User: The target is a GAF domain-containing protein from Tumebacillus: MLHVHTRIQRELDRLRTEIEVDFVAIALTDPTEHVIRFRFVSGNRNDRYKRIVLRPGKGLAGTVIRMGRPLLMQFTEPKSLDDPREYSILLAEGLKSLVGVPMEADGGCVPSMMLVGCRSYREFSNEDVARILAKANELRAWIHRHDFPVYSKEKGHEGVNP

The starting nanobody, numbered sequentially along its chain, is: QVQLVESGGGLVQAGGSLRLSCAASGLTFSDYYMGWFRQAPGKEREFVAAITFDGSTNYADSVKGRFTISRDNSKNTQYLQMNSLKPEDTAVYYCAASQYIRIGNSTLYDYWGQGTQVTVSS

A model of the two together, with the target as the first chain:
Amino acid sequence: MLHVHTRIQRELDRLRTEIEVDFVAIALTDPTEHVIRFRFVSGNRNDRYKRIVLRPGKGLAGTVIRMGRPLLMQFTEPKSLDDPREYSILLAEGLKSLVGVPMEADGGCVPSMMLVGCRSYREFSNEDVARILAKANELRAWIHRHDFPVYSKEKGHEGVNP
Amino acid sequence: QVQLVESGGGLVQAGGSLRLSCAASGLTFSDYYMGWFRQAPGKEREFVAAITFDGSTNYADSVKGRFTISRDNSKNTQYLQMNSLKPEDTAVYYCAASQYIRIGNSTLYDYWGQGTQVTVSS
């Protein structure tokens, strides 16, 4: 548990450096409460992510999980958002551009997504998205195999096949 | 082999209406995030409106309440209904398609139409 958390954190820190972004996060769906929470972050400038709770289909993370497709967001001014509450991580971290990718559920794992973002304007190419998606898929197996005590409900008989 | 073709542009007086259409060949609209952009002379291309895979819509603040995006997946066509037109709406309007959801002023869509001119006279 603690060992896996540290490994996931290390991989996020590495990814942030390799793709030269300011912020990386993983959000997980809690199947019992049907809410989405950020469980892992790298490059955060504060702890506000811990208080962000999203409903399914709401906000950036909820949309990525609902659609199962990458989402790219680029703004020059944060105030142009329709409903700032739906994009709370963007406001909390001062992000002006980001990519969210689904971490596809395979064999009954909790739906999740990875977000990367910059505090300046940046265009993310399809090649950038493919790199981010590949890393997200690598990390999915680790999240699959290990329930996390704070945000996961232990089912005792996970349907996930390693 | 993908083509997006805009139509319905023209000259209109301020306060008038136009309806733009974008017909696609070589792709299925229900598989793509569809959008409209515009570019005025001497300005950068800017986002106008988009419609997601499930029909949800998103609008630039400058057009919200005046413009309506819609699509007819059976005809592989999307529409931009433009009401209460202002001289500031004068631009070339472009249809665009992306395999990914895009929010904001990104121009890295996968496919673009040729554009249709909209001119709003005062």
């Amino acid at each position: 548990m603690l060992h896996v958390h540290t490994r996931i954190q290390r991989e996020l820190d590495r990814l942030r450096t390799e793709i030269e972004v300011d912020f990386v996060a993983i959000a997980l769906t809690d199947p019992t409460e049907h809410v989405i929470r950020f469980r892992f972050v790298s490059g955060n400038r504060n702890d506000r992510y811990k208080r962000i709770v999203l409903r399914p289909g709401k906000g950036l993370a909820g949309t990525v999980i609902r659609m199962g497709r990458p989402l790219l967001m680029q703004f020059t001014e944060p105030k142009s958002l329709d409903d700032p509450r739906e994009y709370s991580i963007l406001l909390a971290e001062g992000l002006k551009s980001l990519v969210g990718v689904p971490m596809e559920a395979d064999g009954g794992c909790v739906p999740s997504m990875m977000l990367v973002g910059c505090r300046s304007y940046r265009e993310f190419s399809n090649e950038d998205v493919a790199r981010i998606l590949a890393k997200a898929n690598e990390l999915r197996a680790w999240i699959h195999r290990h329930d996390f005590p704070v945000y996961s409900k232990e089912k005792g008989h996970e349907g996930v096949n390693p | 082999q993908v083509q997006l073709v805009e139509s319905g542009g023209g000259l209109v007086q301020a306060g008038g209406s136009l309806r733009l259409s974008c017909a696609a060949s070589g792709l299925t609209f229900s598989d793509y995030y569809m959008g409209w952009f515009r570019q005025a002379p001497g300005k950068e291309r800017e986002f106008v409106a988009a419609i997601t895979f499930d029909g949800s819509t998103n609008y630039a603040d400058s057009v919200k309440g005046r413009f309506t995006i819609s699509r007819d997946n059976s005809k592989n066509t999307q529409y931009l209904q433009m009401n209460s037109l202002k001289p500031e709406d004068t631009a070339v309007y472009y249809c665009a398609a992306s395999q990914y959801i895009r929010i904001g002023n990104s121009t890295l869509y996968d496919y673009w139409g040729q554009g249709t001119q909209v001119t709003v006279s005062s």

Advisor: All structures and outcomes here are computed predictions, untested by experiment.

User: In the binder's CDR3, Ile103 rests against target Leu71, Met73 and Phe75, and Leu108 against target Glu123. What is the verdict on p.Ile103Trp with p.Leu108Gln?

Advisor: Predicted to be beneficial, so this mutant becomes the baseline. Trp103 keeps the backbone hydrogen bonds to target Leu72 and Gln74, and trades Phe75 for Gly59, Leu60, Thr63 and Tyr87. Gln108 still meets target Glu123. The broad indole probably fills a largely hydrophobic pocket better, though neither mutation is tested alone.

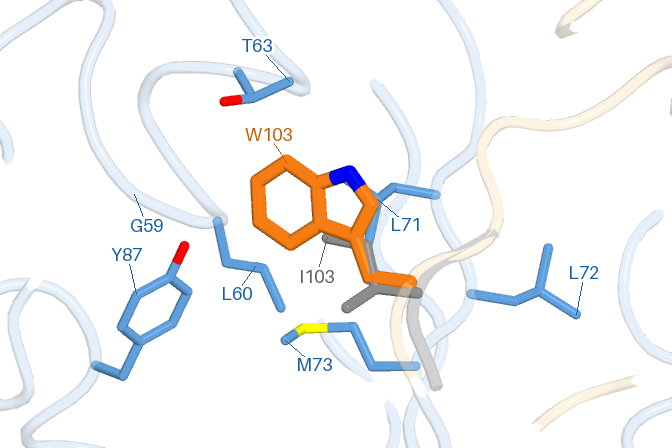
p.Ile103Trp, old side chain gray and new orange, with target Leu60, Thr63, Leu71, Met73 and Tyr87 in blue. In every panel, a dashed line is a polar contact in that particular model; the description keeps to bonds found in a majority of the models.

User: Binder Asn58, in CDR2, has no consistent target contact. Would you keep p.Asn58Arg or drop it?

Advisor: Keep it; predicted binding improves, and it joins the baseline. Arg58 finds no lasting partner either, so the contacts leave the gain unexplained.

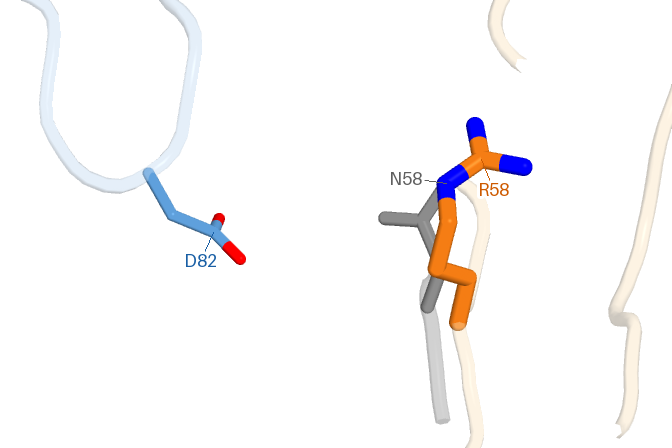
p.Asn58Arg with target Asp82.

User: Binder Phe53, in CDR2, lies against target Arg69, and Gln108 against target Glu123. Would p.Phe53Asp with p.Gln108Tyr leave binding unaffected?

Advisor: No, binding is expected to drop. Asp53 forms a salt bridge with target Arg69, and Tyr108 retains the Glu123 contact. The bridge may not repay the cost of stripping water from a carboxylate, or tyrosine may fit poorly.

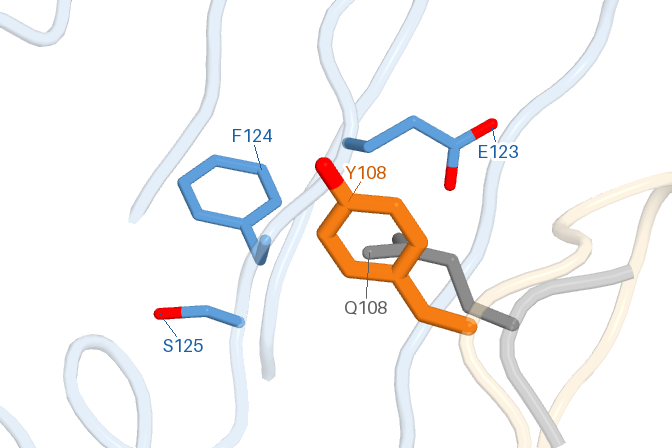
p.Gln108Tyr with target Glu123, Phe124 and Ser125.

User: Binder Asp54 forms a salt bridge with target Arg66 and touches Met67. If p.Asp54Glu goes in with p.Gln108Tyr, beside target Glu123, is the complex more or less stable?

Advisor: Much less stable, as modelled. Glu54 loses the bridge and only grazes target Met67, while Tyr108 stays against Glu123. The extra methylene plausibly misplaces the charge, although tyrosine may share the blame.

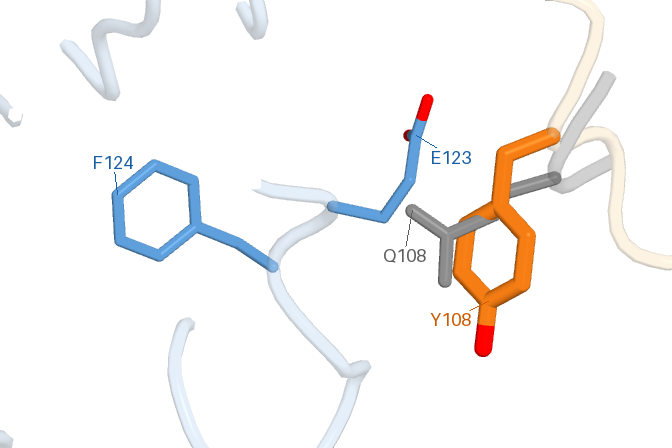
p.Gln108Tyr with target Glu123 and Phe124.

User: Binder Ile101 contacts target Met67 and Leu71, pairing its backbone with Pro70 and Leu72. Binder Ser106 brushes target Gln74. With p.Ile101Asn and p.Ser106Asn, is binding stronger or weaker?

Advisor: Far weaker, by prediction. Asn106 settles against target Gln74, but Asn101 loses target Met67 and Pro70. Binder Arg102 gains a hydrogen bond to target Phe124, while binder Asp31, Asp54 and Trp103 lose their links to Arg69, Arg66 and Gly59, respectively. A polar amide on a hydrophobic patch may unsettle the wider interface.

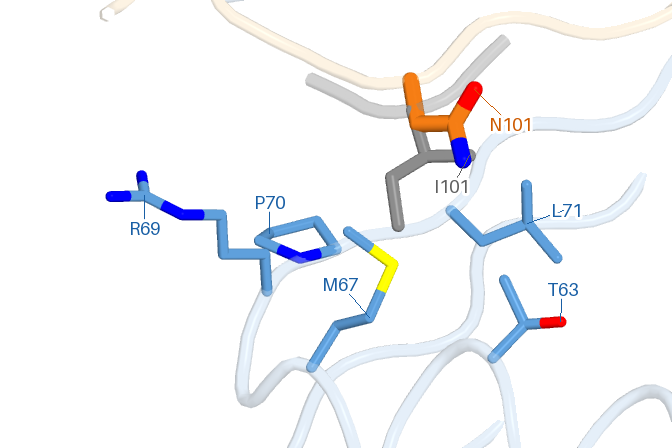
p.Ile101Asn with target Met67, Pro70 and Leu71.

User: Characterise the outcome of p.Ser106Gln alone, at that light contact with target Gln74.

Advisor: Predicted binding is essentially unchanged, so the baseline keeps serine. Gln106 lies against target Leu72 and Gln74 and hydrogen-bonds to the Leu72 backbone. Immobilising a flexible side chain may cost about as much as these contacts return.

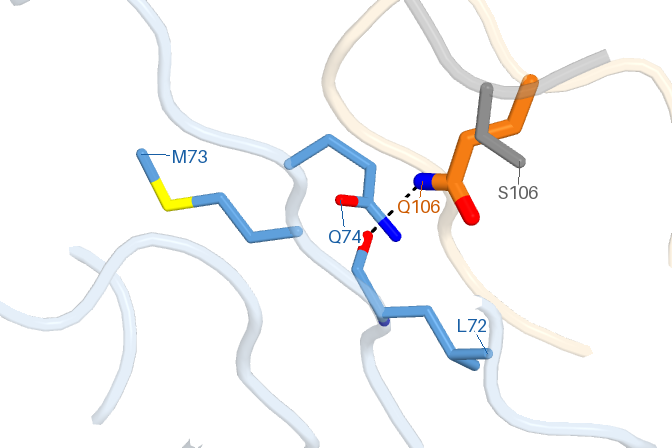
p.Ser106Gln with target Leu72, Met73 and Gln74.

User: Binder Thr52 skims target Met67, and binder Gln99 skims target Arg69 and Asn126. Your verdict on p.Thr52Ile with p.Gln99Asn?

Advisor: Strongly detrimental in the prediction. Ile52 has only a faint contact with target Thr63, and Asn99 with target Arg69. Such marginal changes don't explain so large a loss.

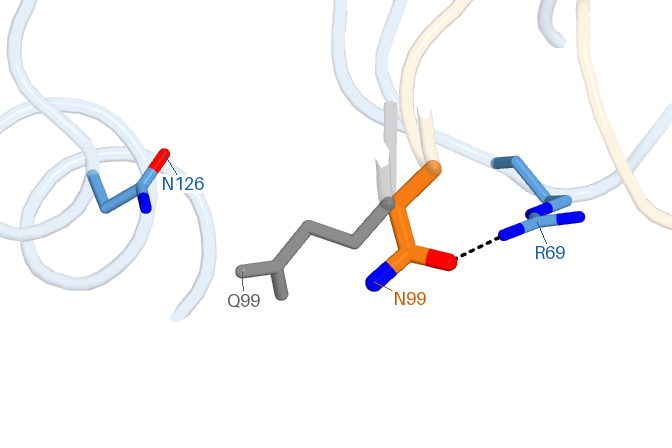
p.Gln99Asn with target Arg69 and Asn126.

User: Binder Tyr100 covers target Pro70, Leu72, Asn126 and Val129, while Trp103 occupies its pocket. Keep or drop p.Tyr100Arg with p.Trp103Gln?

Advisor: Drop it; predicted binding suffers badly. The nanobody can no longer be placed reliably on the target. Exchanging two aromatic rings for charged and polar chains likely removes important hydrophobic packing.

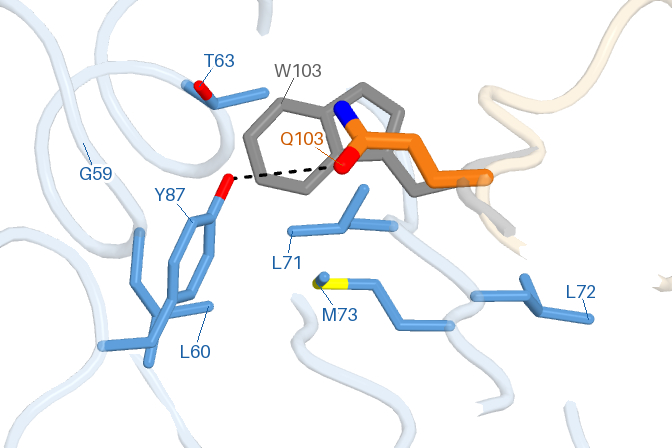
p.Trp103Gln with target Leu60, Leu71, Met73 and Tyr87.

User: Binder Asp54 pairs with target Arg66, and Gln108 adjoins target Glu123. Is it true that p.Asp54Phe with p.Gln108Arg leaves binding unaffected?

Advisor: No, computed binding falls sharply, and the binding geometry becomes uncertain. Phenylalanine cannot form the salt bridge, and any attraction between Arg108 and target Glu123 apparently fails to compensate.

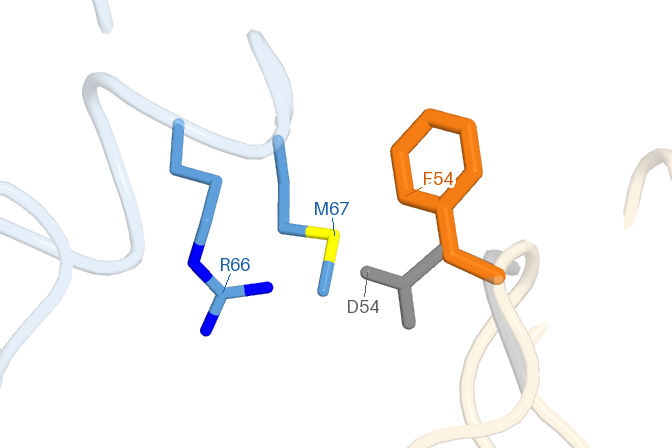
p.Asp54Phe, laid onto the earlier design's pose, with target Arg66 and Met67.

User: Binder Phe53 leans on target Arg69, and Trp103 reaches from target Leu60 to Tyr87. Would p.Phe53Tyr with p.Trp103Tyr make the complex more or less stable?

Advisor: Less stable, according to the prediction. Tyr53 keeps the Arg69 contact, and binder Arg58 gains a salt bridge to target Asp82. However, Tyr103 loses target Gly59, Leu60 and Thr63, suggesting that a single ring underfills the pocket.

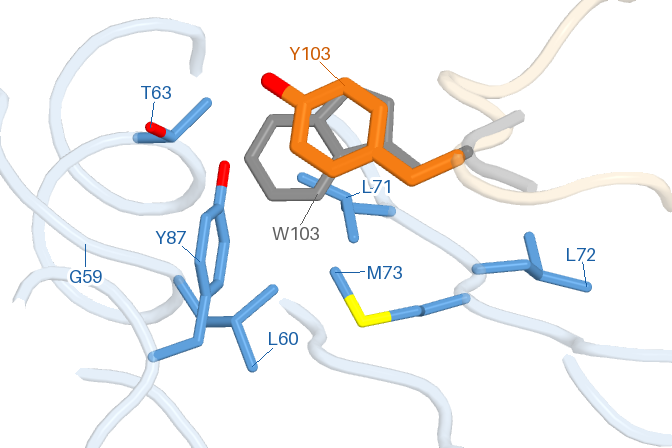
p.Trp103Tyr with target Gly59, Leu60, Thr63 and Tyr87.

User: Binder Gly104 only just reaches target Gln74. Pick the word for p.Gly104Arg: stronger or weaker?

Advisor: Weaker, by a wide predicted margin. Arg104 contacts target Met73, forms a salt bridge with Asp82 and hydrogen-bonds to Tyr87. Those gains don't account for the result; perhaps the loop needs backbone angles that glycine adopts most easily.

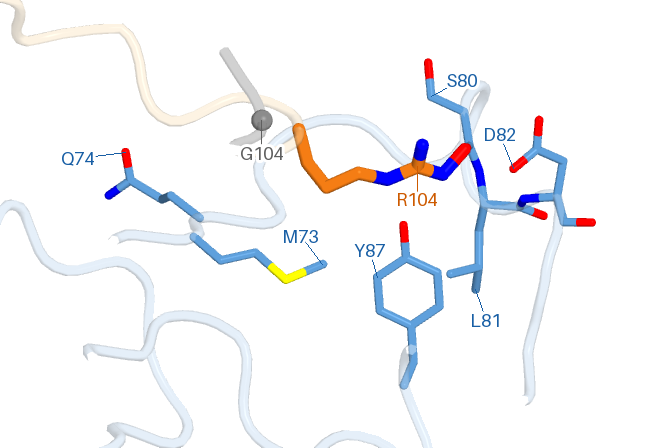
p.Gly104Arg with target Met73, Asp82 and Tyr87.

User: Binder Ile101 and Trp103 both press on target Leu71 and pair with the neighbouring backbone. Characterise p.Ile101Asp with p.Trp103Asn.

Advisor: Severely impaired binding is predicted, with no dependable arrangement of the complex. Small charged or polar side chains are probably poor partners for this leucine- and methionine-rich surface.

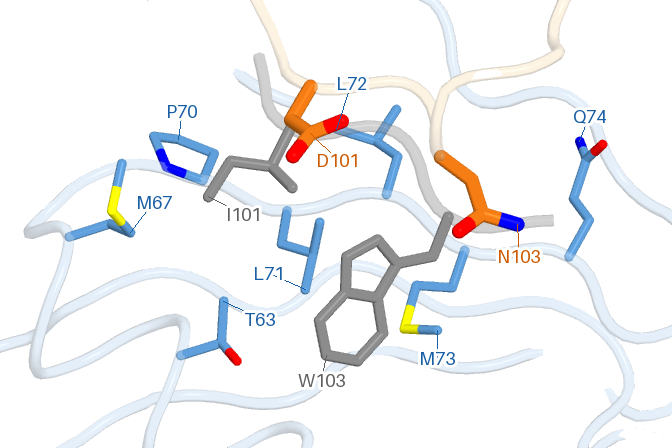
p.Ile101Asp and p.Trp103Asn with target Met67, Leu71 and Met73.

User: Binder Thr28, in CDR1, has no regular partner, and Asn105 grazes target Gln74, Thr76 and Glu77. Verdict on p.Thr28Ala with p.Asn105Pro?

Advisor: Beneficial, as modelled, and both enter the baseline. Pro105 sits against target Gln74, and binder Ser106 gains a hydrogen bond to target Glu123. Proline may steady the loop, though Ala28, still without a partner, could contribute indirectly.

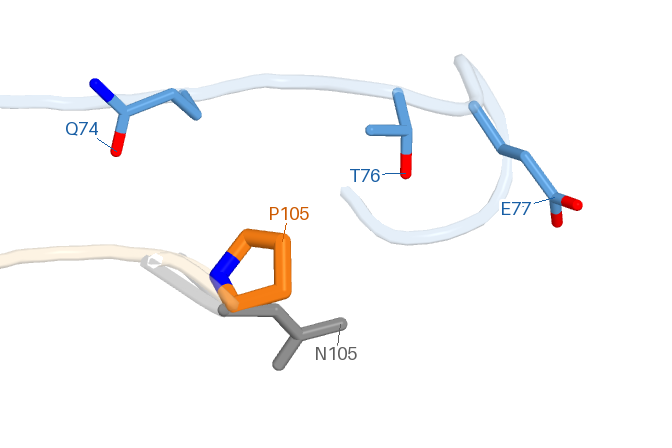
p.Asn105Pro with target Gln74, Thr76 and Glu77.

User: The backbone of binder Asp31 hydrogen-bonds to target Arg69, and Tyr100 spans target Pro70, Leu72, Asn126 and Val129. Would you keep p.Asp31Ala with p.Tyr100Met?

Advisor: Drop it; expected binding is far worse. Ala31 preserves the backbone bond, and binder Gln99 adds another to target Arg69, but Met100 misses target Asn126. A flexible chain may replace the flat ring poorly, and losing negative charge near Arg69 could also matter.

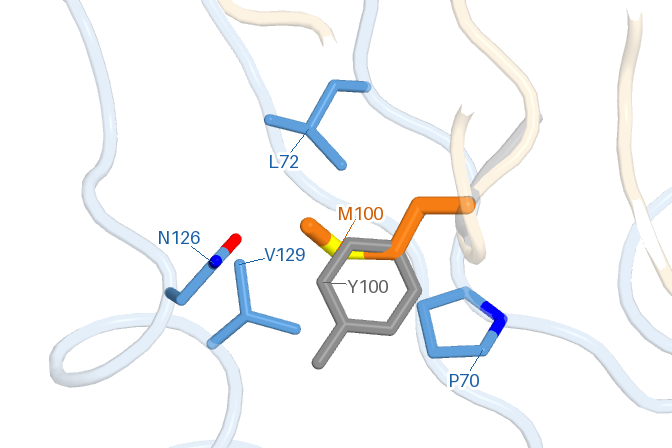
p.Tyr100Met with target Pro70, Leu72, Asn126 and Val129.

User: Binder Gly104 brushes target Gln74, and Asp110 hydrogen-bonds to target Asn126. Is binding unaffected by p.Gly104Ser with p.Asp110Asn?

Advisor: No, it is predicted to drop steeply. Ser104 bonds to the backbone of target Gln74, while binder Trp103 loses its own bond there. Asn110 scarcely reaches target Asn126, although binder Ile101 gains contact with target Arg69. Disturbed backbone pairing and the lost Asn126 bond are both plausible causes.

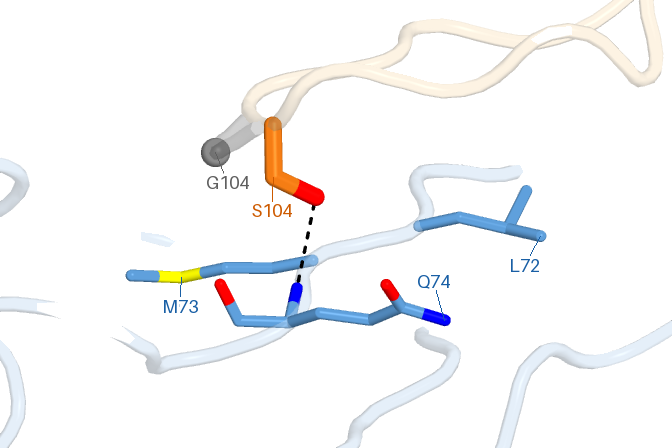
p.Gly104Ser with target Leu72, Met73 and Gln74.

User: Binder Thr52 lightly touches target Met67, and Phe53 rests on target Arg69. With p.Thr52Ser and p.Phe53Gln, is the complex more or less stable?

Advisor: More stable in the prediction, making this the baseline. Ser52 and Gln53 keep the same partners, so the contacts offer no clear explanation. Smaller or more polar neutral residues may simply suit this spot.

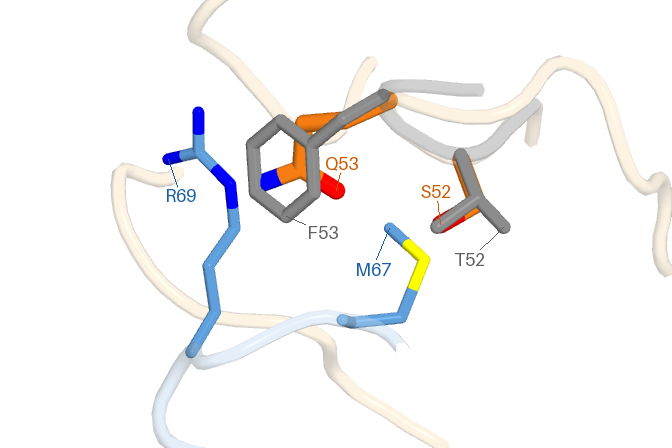
p.Thr52Ser and p.Phe53Gln with target Met67 and Arg69.

User: Binder Tyr100 lies over target Pro70 and Leu72, and Ile101 pairs with their backbone. Stronger or weaker for p.Tyr100Leu with p.Ile101Pro?

Advisor: Much weaker binding is predicted, and no trustworthy placement emerges. Proline lacks the amide hydrogen needed for full backbone pairing, which likely compounds the loss of the aromatic ring.

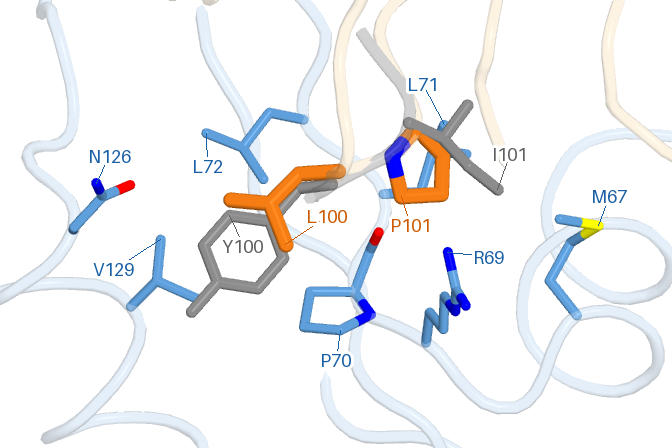
p.Tyr100Leu and p.Ile101Pro with target Pro70, Leu71, Leu72 and Val129.

User: Which design comes out best?

Advisor: The one carrying p.Thr28Ala, p.Thr52Ser, p.Phe53Gln, p.Asn58Arg, p.Ile103Trp, p.Asn105Pro and p.Leu108Gln. It has a confidently modelled interface and is predicted to bind far better than the starting nanobody.

Its sequence is: QVQLVESGGGLVQAGGSLRLSCAASGLAFSDYYMGWFRQAPGKEREFVAAISQDGSTRYADSVKGRFTISRDNSKNTQYLQMNSLKPEDTAVYYCAASQYIRWGPSTQYDYWGQGTQVTVSS

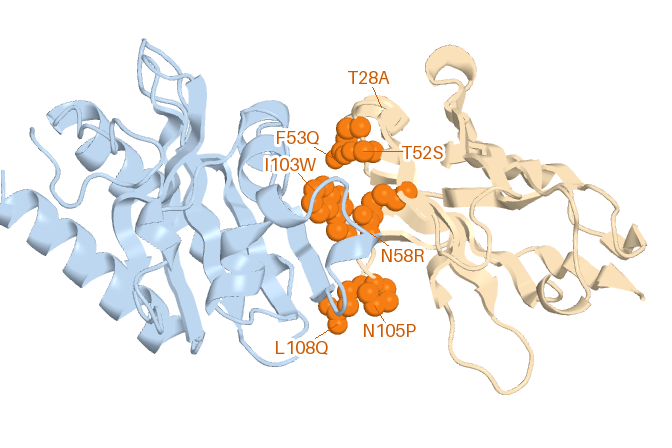
The final complex, target pale blue and binder pale orange, with side chains that differ from the start as orange spheres.

User: What does this target want from a binder?

Advisor: The predictions favor a CDR3 that pairs its backbone with target Pro70, Leu72 and Gln74 and covers the surrounding hydrophobic surface. On the binder, that means aromatic Tyr100, nonpolar Ile101 and bulky Trp103, followed by Gly104 and Pro105.

Around this core, they favor short acidic side chains at binder positions 54 and 110, facing target Arg66 and Asn126, and neutral polar ones at 52, 53, 106 and 108. Binder Arg58 also helps, for unclear reasons. Most mutations come in pairs, so individual preferences remain inferences.

They argue against polar residues or proline at binder position 101, replacing the ring at 100, shrinking 103, adding a side chain at 104 and disturbing the salt bridge to target Arg66, even when a mutant gains contacts elsewhere.